Side-chain swaps in a minibinder against a mycobacterial oxidoreductase

The target is an SDR family NAD(P)-dependent oxidoreductase from an unclassified Mycobacterium.

Target sequence: MQLTGNTVLVTGGATGIGRDLAESFHWLGNQVIIVGRCHSLLQSVADANPGMQCLRLDPGDPADIRRFAIELPARYPGLDLVINNVLCAACAERRVPGGPETAPDIETIGPLGPMRLIAAVLPTLATRPCAAIVNVTCDVAGVPKAATPRYRVTRAALRAYGRLLRYQLRDSSVRVIDVTHRGCGPGSAPASPAGVSAARRAAPVLSRVGAA

Starting binder: MKLEEFKNNKEELKEFLKKEKEIASKFKTVEEYLEYAYDYIDKNVEDEEEAEELEILAEDLALFLYMNGIITTGESLSDEYREIVEFIKELFNK

Here is the predicted structure of the unmutated complex.
């Protein structure tokens, strides 16, 4: 898949690896739409990257996903790349100092959010001559297993769904790519402005997309 | 060991399937299986990257066993596993 000239949606795009990816695709000459739950964080990233768009989405809310499924193809019929970073973004938020240990986190998303998102975007992607879904999950090494039971079930479900879709879509224009991001360790810094370090963190995902 | 790695080796596939049946006969629930698997990995695998890979494989196997009716859920994850299976079944029925 070409890394330029795409319309790219990035979930969890205001922070962490999602922001790194959004800014990298934006720098490469793509139309980038970042989504997340916090509009002020999204707007801050969009303001720093002229031409980047943002949309609010709560992937834990099925009604919000249904609304999004109607709005997205109406506004962005040329959408051809989706970075599904819902799980990895939630994991990164939990590890931020002063973060949501007591607020909605990875254990409150539920198992269906990231899968419902894939189902919602797939019809738009299927209209494109070349399209991809990239499922980003994170390595939770160093996090107590008792704290992440729902995340681990959801990660397994997303991997199973990705395998099924990859097989079903094998003769189509849509590719399904699974990536494990290893930069989510305890104490990992929040997303920084675009730079050499951000580009290095994004490079493994960009390489997988380019090879597709 | 992943299922795709067995494609060209009949003897390895046979041994894998024997181990799956043996595992299923020892545990009633995915919670019991995962607790055993995590404890085993914590005690026997020192490399953190290798341990995470083995945990991911155990999680994939637990879901596979559940989806095929070989193992059930206890109390803590029953809603999650049920929702996942219902969603996946809907995709196939459409």
């Amino acid at each position: 898949m070409q890394l330029t000239g795409n319309t790219v949606l990035v979930t969890g795009g205001a922070t962490g690896i999602g922001r790194d990816l959004a800014e990298s695709f934006h720098w490469l000459g793509n139309q980038v739409i970042i989504v997340g739950r916090c509009h002020s964080l999204l707007q801050s990233v969009a303001d720093a990257n002229p031409g980047m768009q943002c949309l609010r989405l709560d992937p834990g809310d099925p009604a919000d996903i249904r609304r999004f499924a109607i709005e997205l193809p109406a506004r962005y019929p040329g959408l051809d790349l989706v970075i599904n970073n819902v799980l990895c973004a939630a994991c990164a938020e939990r590890r931020v100092p002063g973060g949501p240990e007591t607020a909605p986190d990875i254990e409150t998303i539920g198992p269906l959010g990231p899968m419902r998102l894939i189902a919602a975007v797939l019809p738009t992607l299927a209209t494109r001559p070349c399209a991809a879904i990239v499922n980003v999950t994170c390595d939770v090494a160093g996090v107590p297993k008792a704290a992440t039971p729902r995340y681990r079930v959801t990660r397994a479900a997303l991997r199973a769904y990705g395998r099924l879709l990859r097989y079903q879509l094998r003769d189509s224009s849509v590719r399904v790519i699974d990536v494990t991001h290893r930069g989510c360790g305890p104490g990992s810094a929040p997303a920084s402005p675009a730079g050499v370090s951000a580009a290095r963190r994004a490079a493994p995902v960009l390489s997988r997309v380019g090879a597709a | 060991m992943k299922l795709e790695e067995f494609k060209n080796n009949k003897e390895e596939l046979k041994e894998f399937l024997k181990k799956e049946k043996e595992i299923a006969s020892k545990f009633k629930t995915v919670e019991e299986y995962l607790e055993y698997a995590y404890d085993y990995i914590d005690k026997n695998v020192e490399d953190e990257e290798e341990a995470e890979e083995l945990e991911i494989l155990a999680e994939d196997l637990a879901l596979f066993l559940y989806m095929n009716g070989i193992i059930t859920t206890g109390e803590s994850l029953s809603d999650e596993y049920r929702e996942i299976v219902e969603f996946i079944k809907e995709l196939f029925n459409k």

All structures and outcomes here are computed predictions, untested by experiment.

The first variant, E35D+I56E+I88M, is made from the starting binder, which serves as the reference. Binder Glu35 has no steady contact, Ile56 rests against target Arg155 and Arg159, and Ile88 grazes target Leu164. The variant is predicted to bind far more loosely. No reliable complex emerges. Placing a charge where Ile56 met the arginines may be costly, but the swaps cannot be separated.

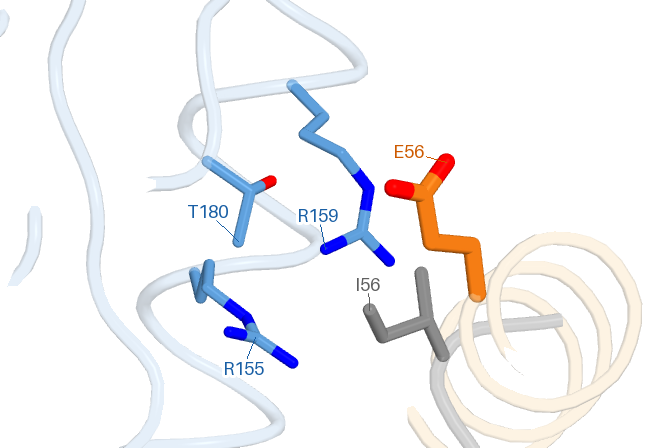
I56E near target Arg155, Arg159 and Thr180, with the old side chain gray, the new one orange and target residues blue. Each close-up shows one of several predicted models, with close polar atoms joined by dashes; some don't hold up in repeat predictions, and the text doesn't count them.

E53I+D60N removes two binder acids: Glu53, salt-bridged to target Arg182, and Asp60, bridged to target Arg159 and Arg163. With these swaps in place, predicted engagement is far worse than for the reference. The binder cannot be placed with confidence, perhaps because it gives up both sets of charge pairs at once.

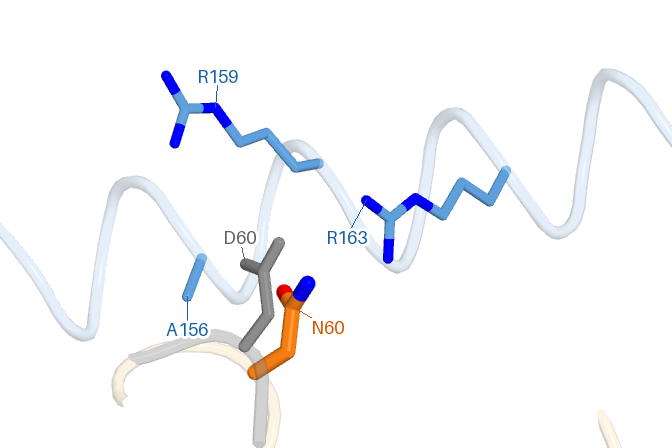
D60N near target Ala156, Arg159 and Arg163.

N9Q+I88M changes binder Asn9, which has no lasting contact, and Ile88, at the edge of target Leu164. Predicted binding drops steeply. No dependable pose is found, and the sparse original contacts do not explain why.

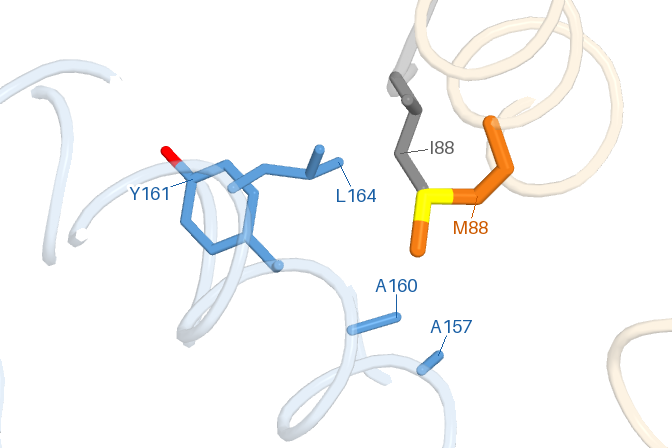
I88M near target Ala157, Ala160, Tyr161 and Leu164.

D60E+E80D+E83Y alters binder Asp60, paired with target Arg159 and Arg163; Glu80, which touches target Pro111 and pairs with Arg150; and Glu83, which lies against target Leu112. This variant is likely a far looser binder than the reference. Its placement is uncertain, although positions 60 and 80 stay acidic. Altered reach or the bulk of tyrosine could be responsible.

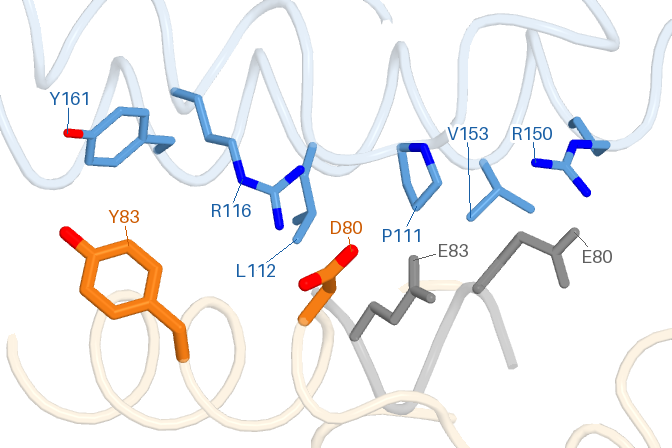
E80D and E83Y near target Pro111, Leu112, Arg116 and Arg150.

L63M+I84L replaces binder Leu63, which covers target Ala156 and Ala157, and Ile84, which meets target Pro111 and Ala157. The target is predicted to be engaged far less well, and no convincing complex forms. Both swaps preserve nonpolar character, so this patch may be sensitive to shape.

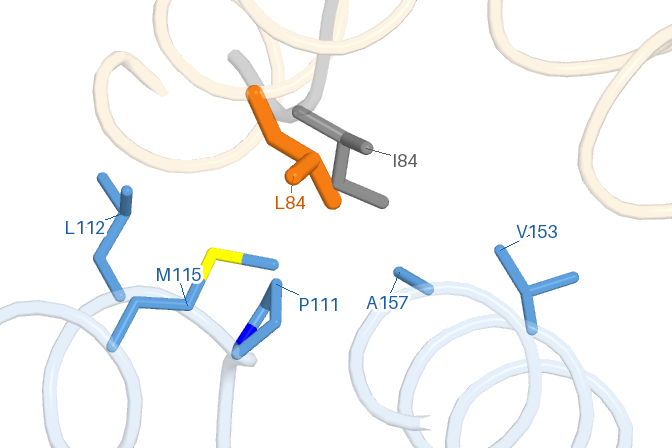
I84L near target Pro111, Leu112, Met115 and Ala157.

In E52W+I84Q, binder Glu52 starts out bridged to target Arg155 but close to the like-charged Asp139, while Ile84 touches target Pro111 and Ala157. Computed binding falls sharply, leaving no trustworthy pose. A polar amide may suit the nonpolar patch poorly, and tryptophan may crowd its polar surroundings.

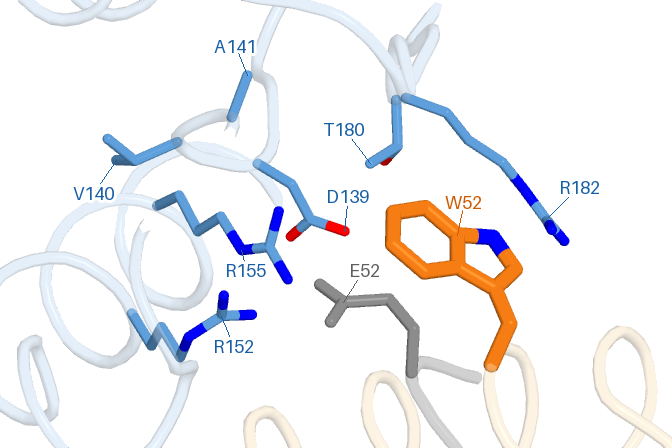
E52W near target Asp139, Arg155, Thr180 and Arg182.

N9Q+E20N+E35D changes three binder residues that have no steady target contact. The variant is predicted to bind more tightly and becomes the reference. The new side chains also lack steady contacts. Elsewhere, binder Ile88 reaches target Met115, while Glu53 loses its bridge to target Arg182 and Glu55 no longer rests against target Lys145. Any benefit appears indirect, and the contacts do not account for it.

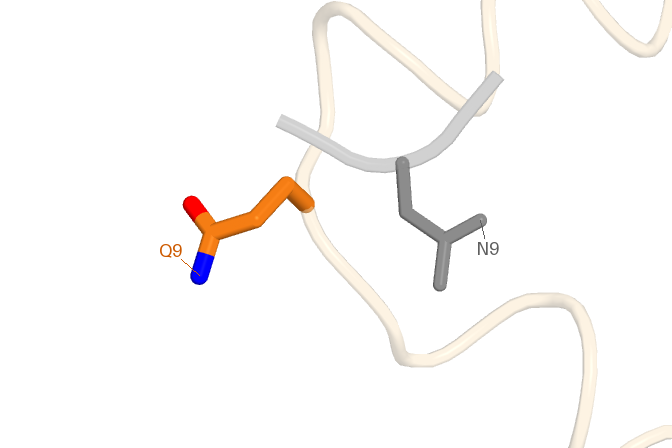
N9Q, with no target residue close enough to be drawn.

I56F+E59D+E80D affects binder Ile56, against target Arg155 and Arg159; Glu59, bridged to target Arg152 and Arg155; and Glu80, which touches target Pro111 and pairs with Arg150. Modelled engagement is worse than for the reference. Phe56 retains both neighbors, but Asp59 loses Arg152, and Asp80 keeps its bridge while lying less closely against Arg150. Binder Glu52 also loses its bonds to target Val140 and Arg155. The shorter acids may lack reach, and new contacts from binder Met1 and Phe6 apparently do not compensate.

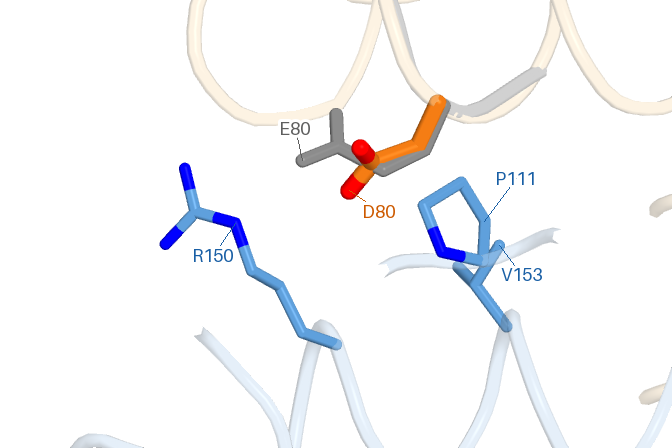
E80D near target Pro111, Arg150 and Val153.

D60T+Y81W replaces binder Asp60, the partner of target Arg159 and Arg163, and Tyr81, which sits on target Val153. Predicted binding rises, and both swaps enter the reference. Thr60 lies against Arg163, Trp81 stays on Val153, and the pose shifts. Binder Tyr38 and Asp42 leave target Lys145, while Gln9 meets target Tyr167, Asp35 pairs with target Arg152, and Glu52 hydrogen-bonds to the backbone of target Thr180. The gain may come from this reseating, which makes the Asp60 bridges dispensable, but neither swap can be credited alone.

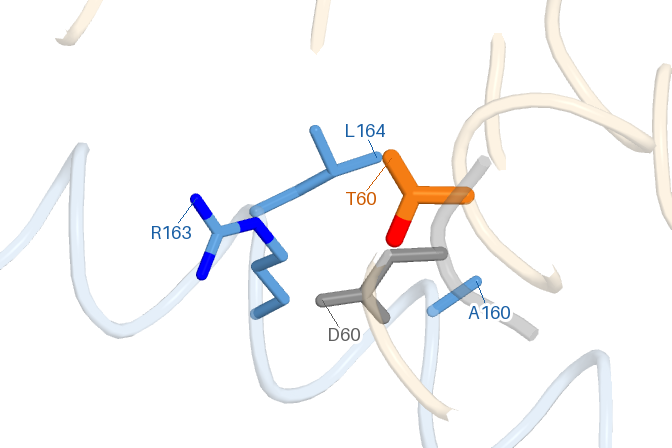
D60T near target Ala160, Arg163 and Leu164.

In Y38W+E52A, binder Tyr38 begins by brushing target Arg152 and Ala156, and Glu52 by hydrogen-bonding to target Thr180 and pairing with Arg208. The variant is likely on par with the reference, which is kept. Trp38 settles against Arg152, while Ala52 only grazes Thr180. Either the new packing offsets the lost polar bonds, or those bonds contribute little.

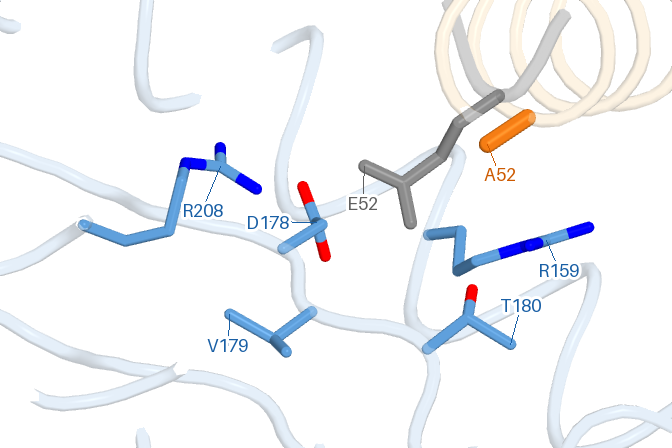
E52A near target Asp178, Thr180 and Arg208.

E53Q+W81L changes binder Glu53, now without a steady partner, and Trp81, on target Val153. With this pair in place, predicted engagement is far worse, and no pose is well supported. Losing the aromatic ring is a plausible cause, although removing a negative charge near an arginine-rich surface may also matter.

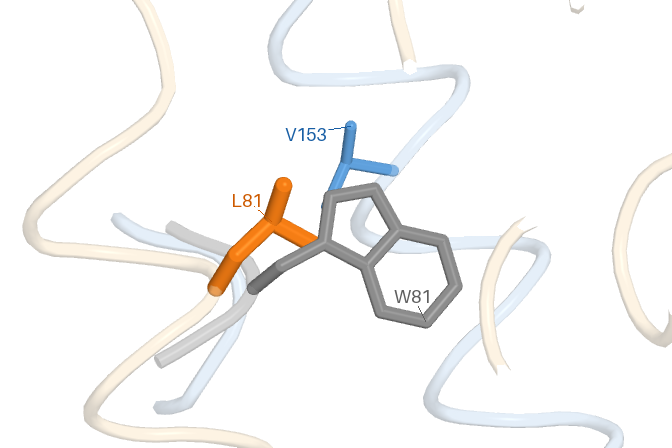
W81L beside target Val153.

K10D+I88M replaces binder Lys10, which has no stable contact, and Ile88, which now touches target Met115 and Tyr161. Computed binding goes up, and this variant becomes the reference. Met88 keeps the same neighbors. Asp10 pairs with target Arg163 and lies against Tyr167, as binder Leu57 and Thr60 release Arg163. Binder Phe6 gains target Tyr167 and Gln168, and Gln9 forms a backbone hydrogen bond to Tyr167. The charge reversal may anchor this end of the binder, though it is not tested alone. I88M appeared in two much weaker variants earlier, so its effect seems to depend on context.

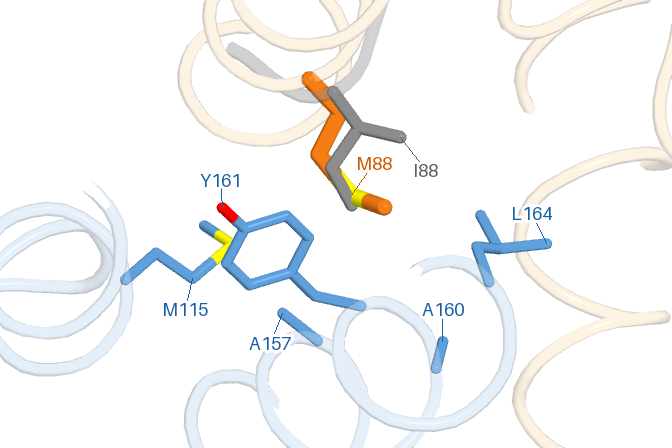
I88M near target Met115, Ala160, Tyr161 and Leu164.

D35N+Y38W+L91M alters binder Asp35, bridged to target Arg152; Tyr38, lightly touching target Arg155, Ala156 and Arg159; and Leu91, against target Tyr161. The variant is expected to bind far more loosely than the reference. Asn35 loses the bridge, Trp38 meets target Lys145 and Arg152, and Met91 stays on Tyr161. Binder Glu59 also loses its packing against Arg159. Reduced negative charge may contribute, but these modest changes do not explain so large a drop.

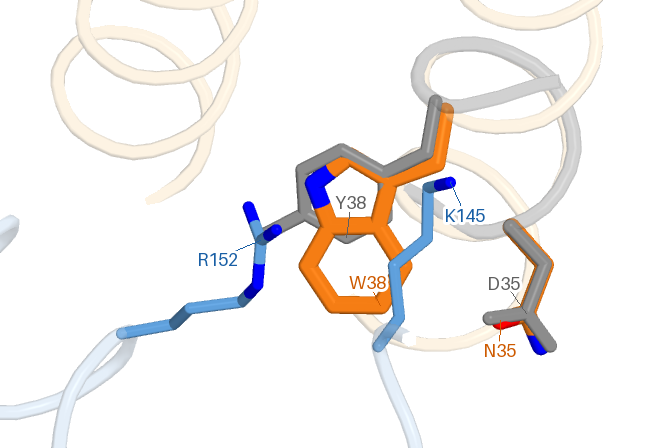
Y38W and D35N near target Lys145 and Arg152.

E52Y+E83F exchanges binder Glu52, bonded to target Thr180 and Arg208, and Glu83, against target Leu112. The target is predicted to be engaged far less well, with no credible placement of the binder. Since alanine was tolerated at position 52 alongside Y38W, aromatic bulk or the loss of two charges seems a likelier cause than the missing Glu52 bonds alone.

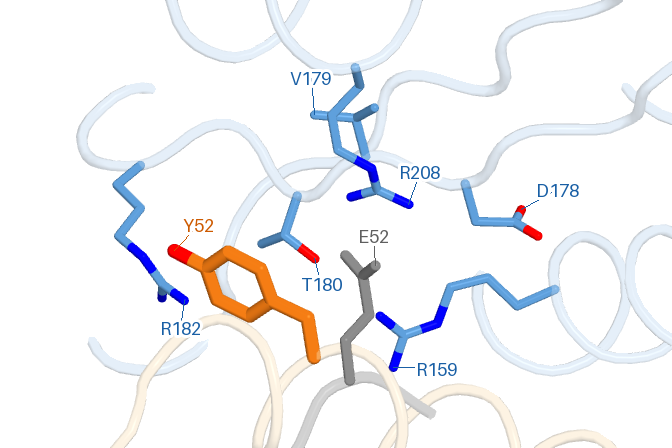
E52Y near target Asp178, Thr180, Arg182 and Arg208.

L34N+M88F changes binder Leu34, which skims target Ala156, and Met88, against target Met115 and Tyr161. Predicted binding goes down. Asn34 still skims Ala156, and Phe88 adds target Ala160 and Leu164. However, binder Phe92 loses Tyr161, Phe87 trades target Arg116 for Tyr161, and Phe6 loses target Gln168. The ring may displace its neighbors, or asparagine may destabilize its own helix.

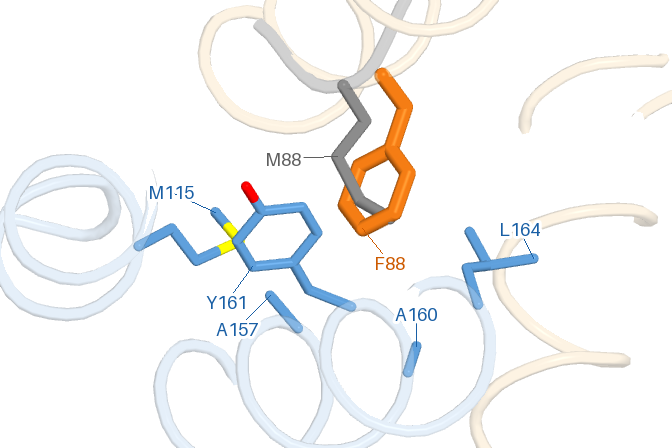
M88F near target Met115, Ala160, Tyr161 and Leu164.

Q9M+I56H replaces binder Gln9, with its backbone hydrogen bond to target Tyr167, and Ile56, which lies among target Arg159, Arg163 and Asp178. This variant is likely far looser than the reference. Met9 touches Tyr167 without the hydrogen bond. His56 hydrogen-bonds to Arg159 but loses Arg163, and binder Glu52 loses its links to target Arg208 and the Thr180 backbone. Isoleucine may fit against the arginine stems better than a polar ring, though Q9M could share responsibility.

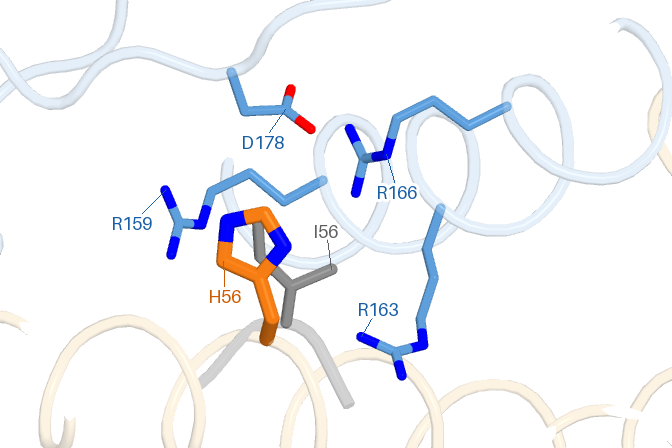
I56H near target Arg159, Arg163, Arg166 and Asp178.

D35E+E49A alters binder Asp35, paired with target Arg152, and Glu49, at the fringe of target Arg208. Modelled engagement is about the same, and the reference is retained. Glu35 only brushes Arg152, and Ala49 has no steady contact. The Asp35 bridge therefore seems dispensable, and its loss alone is unlikely to explain the variant containing D35N.

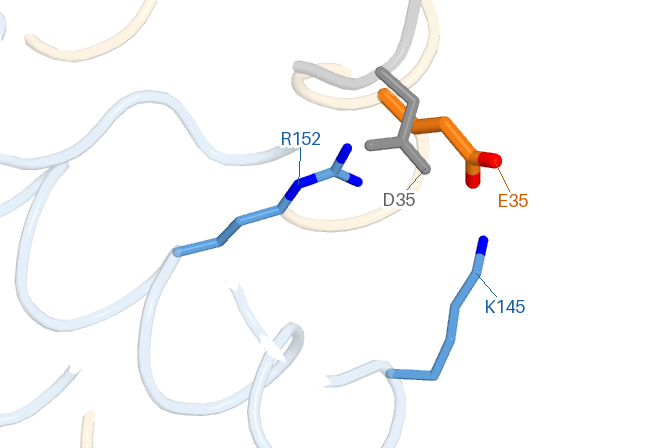
D35E near target Lys145 and Arg152.

The best design carries N9Q+K10D+E20N+E35D+D60T+Y81W+I88M. It is predicted to bind far better than the starting binder, with a confidently modelled interface.

Final binder: MKLEEFKNQDEELKEFLKKNKEIASKFKTVEEYLDYAYDYIDKNVEDEEEAEELEILAETLALFLYMNGIITTGESLSDEWREIVEFMKELFNK

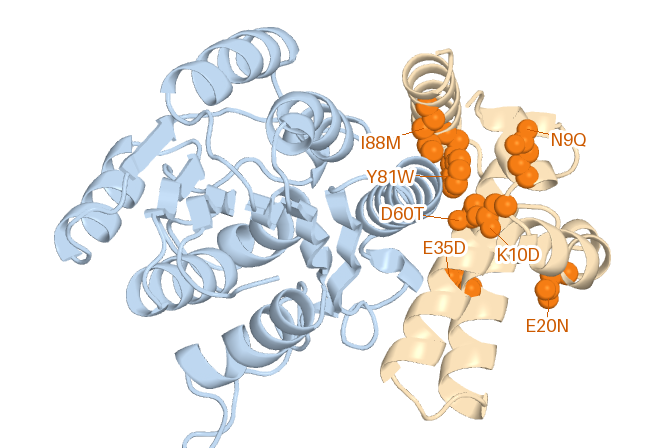
The final complex, with the target pale blue, the binder pale orange and the side chains that differ from the start as orange spheres.

The predictions favor a binder that covers the target's nonpolar helical surface and places acids beside its arginines. Binder Leu77 and an aromatic residue at 81 cover target Val153. Ile84, Phe87, Met88, Leu91 and Phe92 span the patch formed by target Pro111, Leu112, Met115, Ala157, Tyr161 and Leu164, while binder Phe6 and Gln9 hold target Tyr167. Among the favored acids, binder Asp10 and Glu12 pair with target Arg163, Glu55 and Glu59 with Arg159, and Glu80 with Arg150. Position 56 does best with isoleucine against the arginine stems, whereas positions 35, 49, 52 and 60 can forgo their polar contacts in some combinations.

The predictions disfavor variants with aromatic residues at binder positions 52 or 83, shortened acids at 59 or 80, replacements for Ile56 or Ile84, leucine at 81 or phenylalanine at 88. Because every swap was made alongside others, these preferences remain inferences from combinations.